User: The target is a BrnT family toxin from Pseudomonadota.

Target sequence: MDIEFDAGKRSKTLMERGLDFAHANEIFAGRHFTAEDAHENYSELRYITAGKLNDRMVIIVWTPRGKTRRIISMRKANERERKRYSERLD

Starting binder sequence: RARSVTLDSDIGTLDLEFRDDVVRVRYVSSARTLDRTFTLDAARRAALFAEGPVGSLDEGDVQVEFLTPNTVAVYVEDDALDDFVRQELDLSQ

Folding the sequences together gives this model.
């Protein structure tokens, strides 16, 4: 499965968060949990995926684009998210 | 004893306030205003630093990450702009 993203946003996230959009496949290939982001569906369907990258829980927001996943954002999970998803990702 | 600082970024302005047992983060952009306050009682401080060399305070769209005991990185998510702000601050001054 292919990954796409805005190159500038990839660079900023990598530089400032140490998280690389290009490694999103590692998260989808491991244990992960995906939910639909229904609250802010203005013109496109978005999904939120919790998974792990380098043994750290991360949150990815993405939207499907044909046969690819467009990565919108990637960040470390907050405390509430870690508590919510830890049982599913262990 | 209180310390306040205002930090500008490409997309918004952060107003930060550090007191003995409180961290307040206020963020204003063209699309959002956020105001979050974290309390640091003794139990929360102990829990924060039990995660190893870097601990964090987080709630919703705001995270304060302690890079060292005297250095923090503040992250604010701006979902309206599909972007974020990161600002680093040395508290040892």
């Amino acid at each position: 499965m292919d990954i796409e993203f805005d190159a500038g946003k990839r660079s900023k996230t990598l530089m400032e968060r140490g998280l690389d959009f290009a490694h999103a496949n590692e998260i989808f290939a491991g244990r992960h949990f995906t939910a639909e982001d229904a609250h802010e569906n203005y013109s496109e369907l978005r999904y939120i995926t919790a998974g792990k990258l380098n043994d750290r829980m991360v949150i990815i927001v993405w939207t499907p684009r044909g046969k690819t996943r467009r990565i919108i954002s990637m960040r470390k999970a907050n405390e509430r998210e870690r508590k919510r998803y830890s049982e599913r990702l262990d | 004893r209180a310390r306040s600082v205002t930090l500008d970024s490409d997309i918004g302005t952060l107003d930060l306030e550090f007191r003995d047992d409180v961290v307040r983060v206020r963020y204003v952009s063209s699309a959002r205003t956020l105001d979050r306050t974290f309390t640091l009682d003794a139990a929360r401080r102990a829990a924060l630093f039990a995660e190893g060399p870097v601990g964090s305070l987080d709630e919703g769209d705001v995270q304060v990450e302690f890079l060292t005991p005297n250095t923090v990185a503040v992250y604010v998510e701006d979902d309206a702009l599909d972007d974020f702000v990161r600002q680093e601050l040395d508290l040892s001054q």

The structures are computer models and the binding effects are predicted from them, so neither is measured. What does D82A do in the binder?

Reply: Predicted binding is greatly reduced. D82, on binder strand 8, forms a salt bridge with target R46, rests against target I72 and makes a backbone hydrogen bond to target K9. Alanine keeps the backbone but removes the carboxylate, so the lost charge pair is a likely cause. The mutant has no reliable modelled position on the target, and the starting sequence remains the working design.

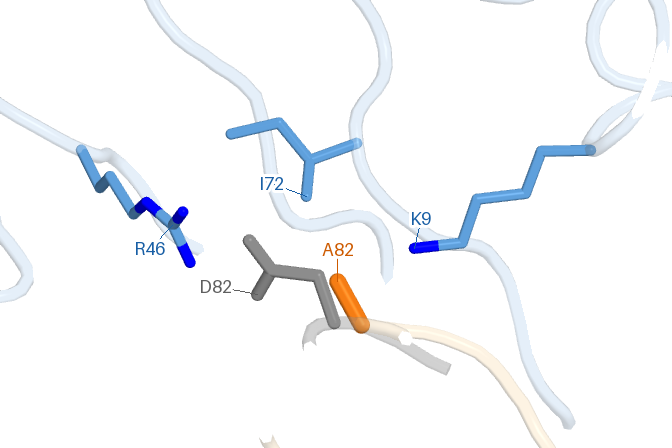
D82A is overlaid on the earlier pose, with the old side chain gray, the new one orange and target K9, R46 and I72 blue. Dashes in these pictures mark polar contacts in a single prediction; a bond that most other predictions lack is treated as absent in the text.

User: What about E65R?

Reply: The predicted effect is negative, so E65 stays. This glutamate on binder strand 6 pairs with target K76. Arginine would face that lysine with another positive charge, probably turning attraction into repulsion, although the mutant's placement is too uncertain to show it.

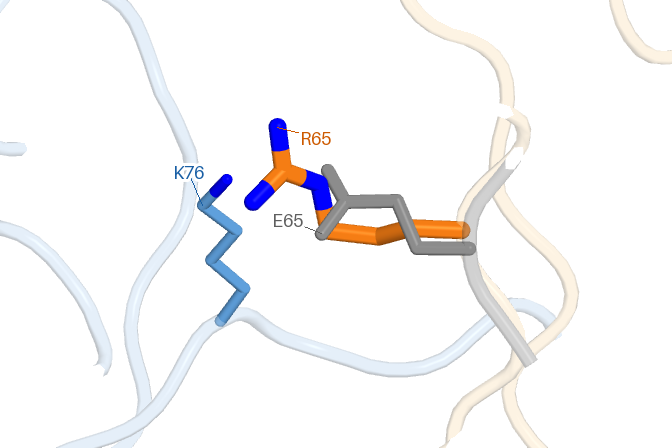
E65R is shown on the earlier pose beside target K76.

User: How do E77I and D83P fare together?

Reply: The pair is computed to be highly unfavorable and is dropped. E77, on binder strand 7, forms a salt bridge with target R17 and lies against target R75, while binder D83 on strand 8 pairs with target K12. Both charges disappear, and proline may also distort the strand. No dependable arrangement emerges, and the cost cannot be assigned to either change.

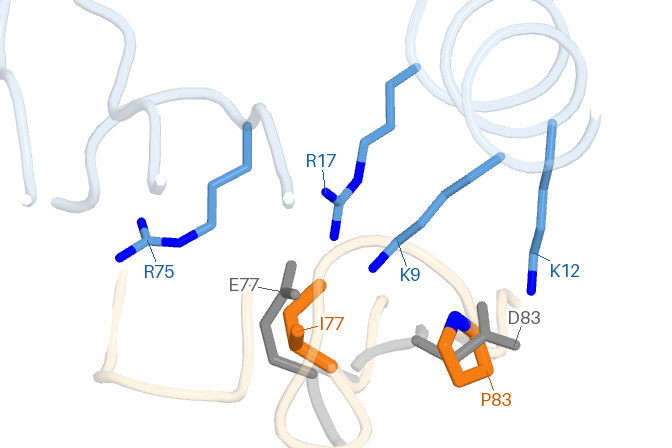
E77I and D83P are superimposed on the earlier pose with target K9, K12, R17 and R75.

User: And D58N with F84T?

Reply: This mutant is predicted to be strongly deleterious, and neither change is kept. Binder loop residue D58 touches target N78. F84, on binder strand 8, nestles against target K12, T13, E16 and R17, with a backbone hydrogen bond to that K12. Threonine seems too small to cover this stretch of helix, but the complex is uncertain and the loss of charge in D58N could also matter.

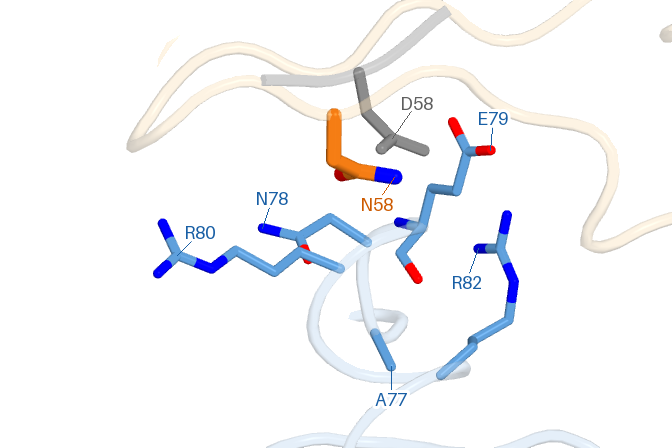
D58N appears on the earlier pose near target N78, E79, R80 and R82.

User: What happens with D83T alone?

Reply: Predicted binding is sharply reduced, so D83 is retained. Threonine generally suits a strand, but it is neutral and cannot replace the salt bridge to target K12. That suggests the charge matters here, though the new contacts cannot be modelled reliably.

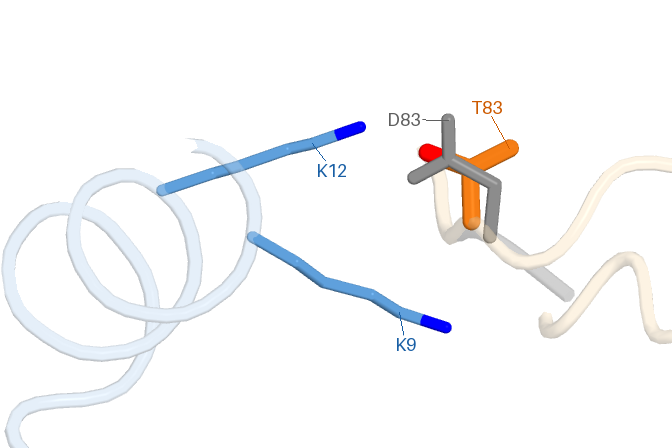
D83T is laid over the earlier pose with target K9 and K12.

User: How does F84Q compare with the working design?

Reply: It is computed to be unfavorable, and phenylalanine stays. Glutamine is flexible and polar, and probably substitutes poorly for a flat ring lying against the carbon-rich parts of target K12, T13, E16 and R17. Where this mutant would sit is unresolved.

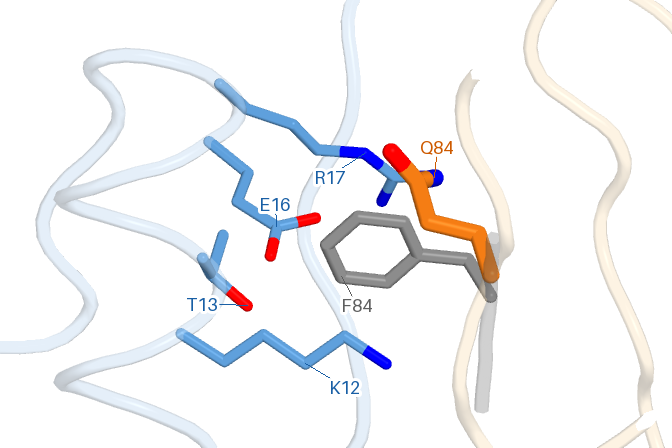
F84Q is placed on the earlier pose among target K12, T13, E16 and R17.

User: What does D79Y do?

Reply: Predicted binding is greatly improved, and this mutant becomes the working design. D79, in a binder loop, has no consistent partner, and the tyrosine only grazes target E40 and Y42. Elsewhere, binder V54 gains a backbone hydrogen bond to target R82, and binder S56 takes over from D58 against target N78. Binder E51 also ends up near the like charge of target E79. The tyrosine's light contacts hardly explain so large a gain, which may instead reflect the wider adjustment.

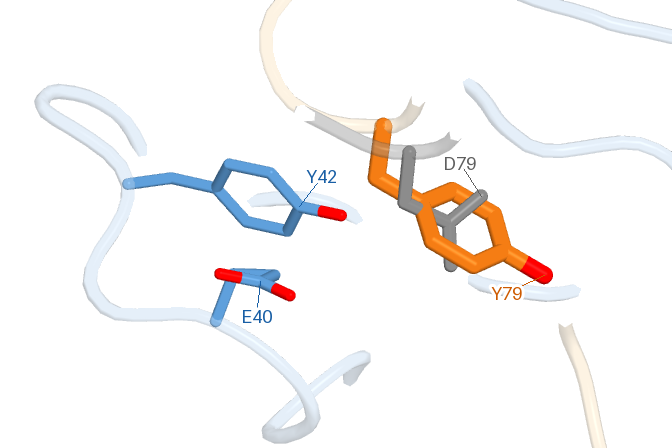
D79Y is shown with target E40 and Y42.

User: What about combining E59D and E65W?

Reply: The predicted effect is strongly negative, so both are discarded. Binder loop position 59 just brushes target R80 with either side chain. Tryptophan at binder position 65 still lies against target K76 but cannot form the salt bridge. Among other shifts, binder V54 loses its hydrogen bond to target R82. Taken with E65R, this suggests target K76 prefers an acidic partner, though E65W is not isolated here.

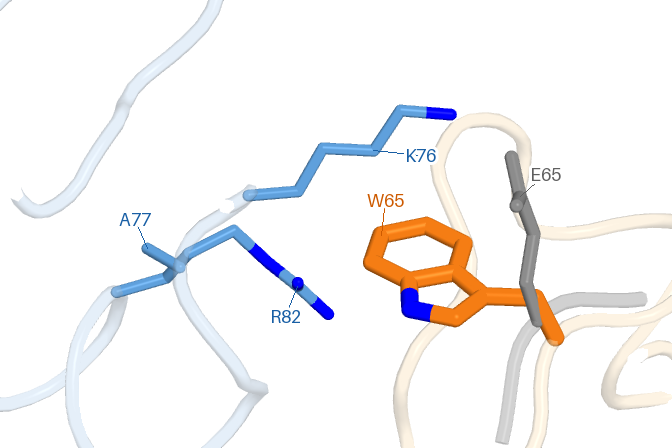
E65W is drawn with target K76, A77 and R82.

User: And R86H?

Reply: That change is predicted to be highly deleterious and is not carried forward. R86, on binder strand 8, lies along target E16 and hydrogen bonds to its backbone. Histidine is shorter and mostly neutral, so it may fail to reach the same spot. The mutant yields no trustworthy complex in which to check.

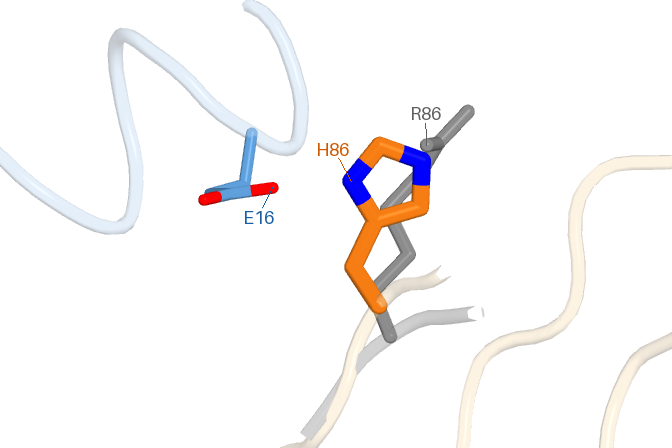
R86H appears beside target E16.

User: How does the mutant with E51A and P53L fare?

Reply: It is computed to be favorable, and both changes join the working design. On binder helix 1, alanine makes no lasting contact but removes the acid close to target E79. In the nearby binder loop, leucine reaches target E79 and R82, where proline had no regular partner. Binder V54 gives up its hydrogen bond to target R82. Less repulsion, added packing or both could account for the gain.

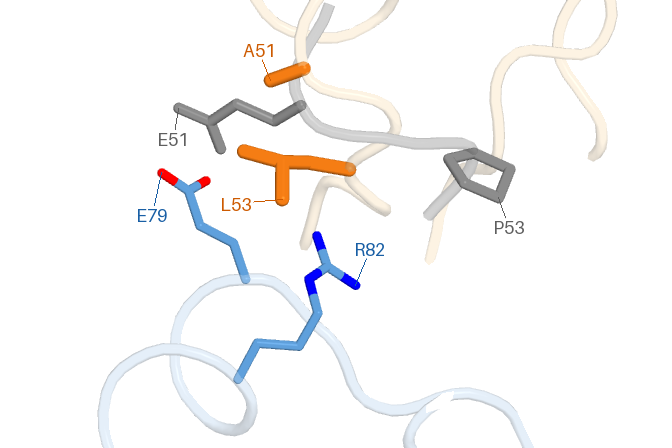
P53L and E51A are shown with target E79 and R82, with the old binder overlaid on the new pose.

User: What comes of D82L together with F84Y?

Reply: Predicted binding is much reduced, and the pair is set aside. Leucine keeps the backbone hydrogen bond to target K9 and touches target R46 and I72, but the salt bridge is gone. Tyrosine adds a hydrogen bond to target E16 while losing contact with target T13, and binder R86 no longer bonds to the backbone of target E16. Either change could contribute.

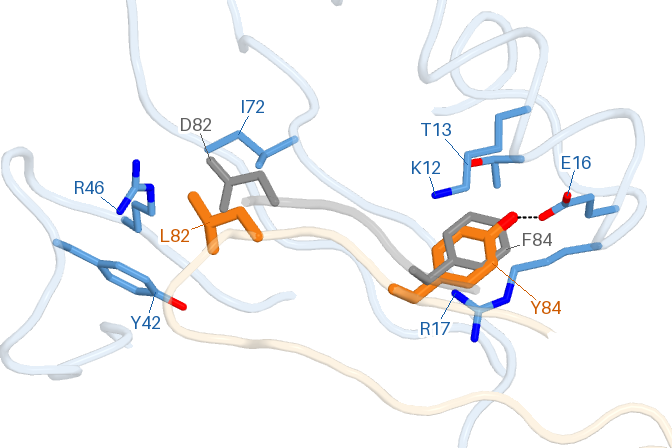
F84Y and D82L are displayed with target K12, T13, E16, R17, R46 and I72.

User: And F84Y by itself?

Reply: The predicted effect is negative, though less so than for the pair, and F84 stays. Tyrosine gains hydrogen bonds to target E16 and the backbone of target K12, and binder Q63 gains one to the backbone of target K76. Yet the contact with target T13 and the hydrogen bond from binder R86 are again lost, and the new bonds apparently do not compensate. The milder outcome also suggests that D82L carries its own cost.

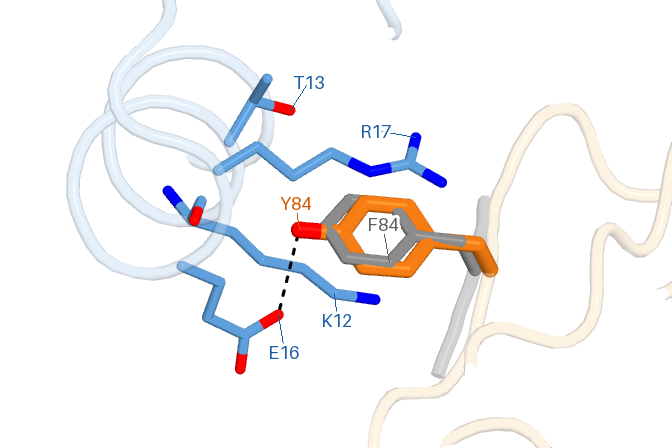
F84Y is shown among target K12, T13, E16 and R17.

User: What about L53K plus E77W?

Reply: Together they are computed to be very unfavorable, so neither is adopted. Lysine forms a salt bridge with target E79 but gives up leucine's contact with target R82. Tryptophan loses the salt bridge to target R17 and only skims target R46. The binder shifts, separating its F84 from target K12 and its D82 from target I72. The new charge pair seems unable to offset this disruption, whichever change causes it.

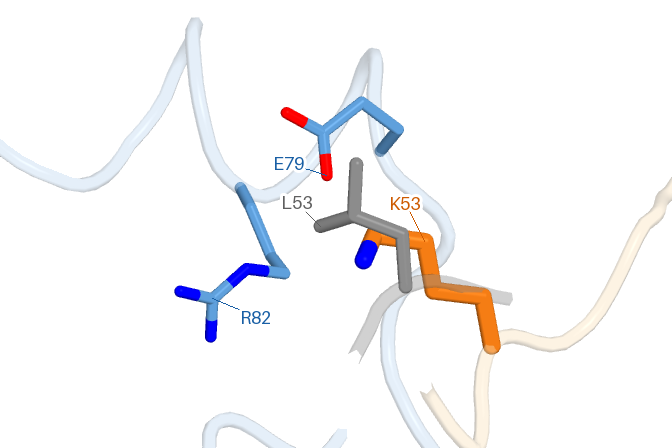
L53K is pictured with target E79 and R82.

User: How does F84D turn out?

Reply: It is predicted to be strongly deleterious, leaving the working design as it is. Aspartate forms salt bridges with target K9, K12 and R17, but sacrifices the ring's packing and sits near the negative charge of target E16. Binder R86 also loses its hydrogen bond. Along with glutamine and tyrosine, this suggests that the patch favors a nonpolar ring despite its many charged residues.

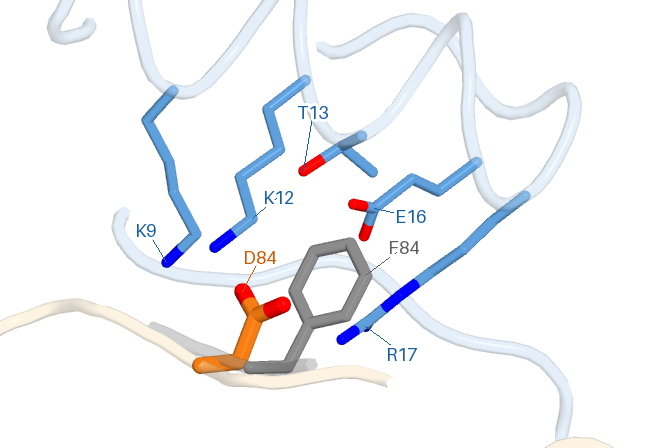
F84D is drawn with target K9, K12, T13, E16 and R17.

User: What is the effect of D58E?

Reply: Predicted binding is greatly reduced, so D58 is kept. In the working design, this loop aspartate now pairs with target R80. The longer glutamate pairs with target R82 instead and hydrogen bonds to the backbone of target E79, close to that residue's negative charge. The binder moves, breaking the link from its E65 to target K76 and the contact of its Y75 with target R17. Length appears to matter even when charge is preserved.

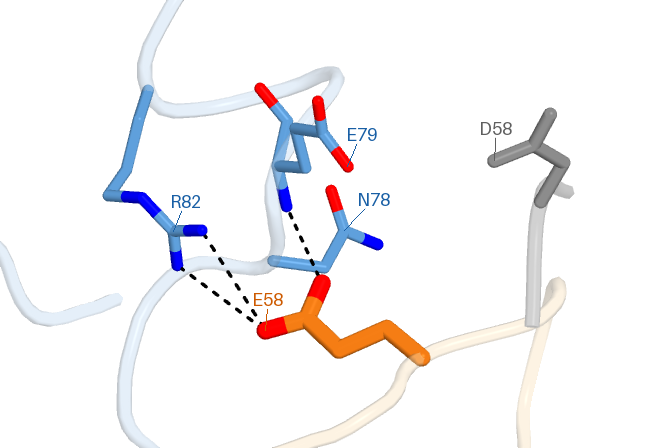
D58E appears with target N78, E79 and R82, with the old binder superimposed on the new pose.

User: What does D61N do?

Reply: The predicted effect is positive, and the change enters the working design. Neither aspartate nor asparagine at this binder loop position keeps in touch with the target. The gains lie elsewhere: binder R44 pairs with target E79, binder V54 settles against target N78, and binder Q63 hydrogen bonds to that same asparagine. Removing the charge may let the loop adjust, but no direct contact explains the result.

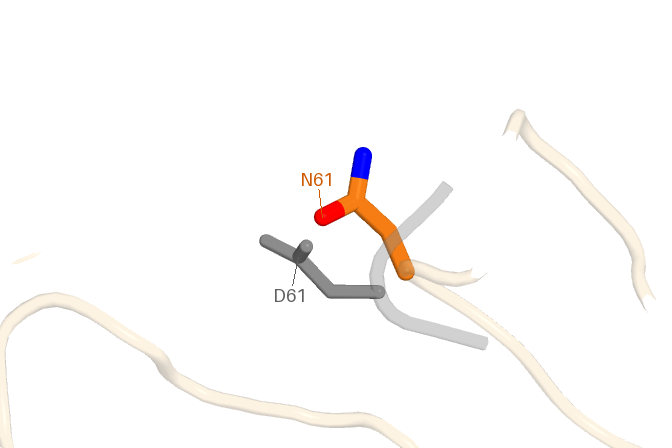
D61N is shown with no target residue near enough to draw.

User: Which design comes out best overall?

Reply: The one carrying E51A, P53L, D61N and D79Y. Its predicted binding is greatly improved over the start, and its interface is modelled with confidence.

Its sequence is: RARSVTLDSDIGTLDLEFRDDVVRVRYVSSARTLDRTFTLDAARRAALFAAGLVGSLDEGNVQVEFLTPNTVAVYVEDYALDDFVRQELDLSQ

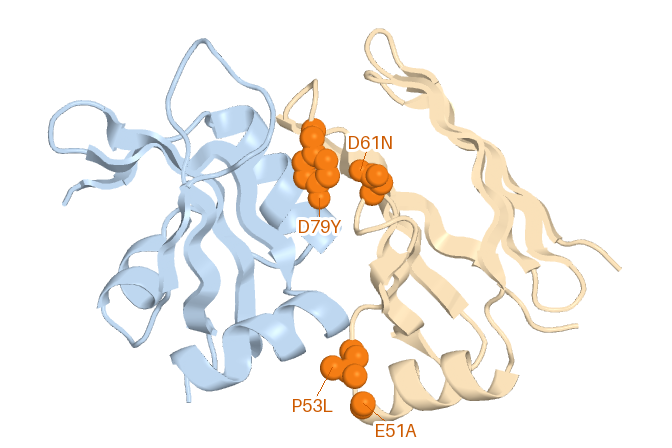
The whole final complex shows the target in pale blue, the binder in pale orange and the side chains that differ from the start as orange spheres.

User: What does this target want from a binder?

Reply: The predictions favor acidic side chains facing the target's basic ones: binder E65 with target K76, D82 with target R46 and D83 with target K12. Binder E77 with target R17 fits the pattern, though it is changed only in combination. On binder strand 8, they also favor phenylalanine at 84 against the target helix and arginine at 86 reaching the backbone of target E16.

Around that core, the preferred binder has tyrosine at 79, which ends up against target H39, a short aspartate at 58 and a neutral asparagine at 61. Small A51 and nonpolar L53 are favored as a pair. Binder R44, V54, S56 and Q63 add contacts along the target from R75 to R80.

The predictions argue against removing or reversing the paired acids, making binder position 84 more polar, shortening 86 or lengthening 58. An acid close to target E79 is probably best avoided too, as is any new hydrogen bond or salt bridge that comes at the expense of the core contacts.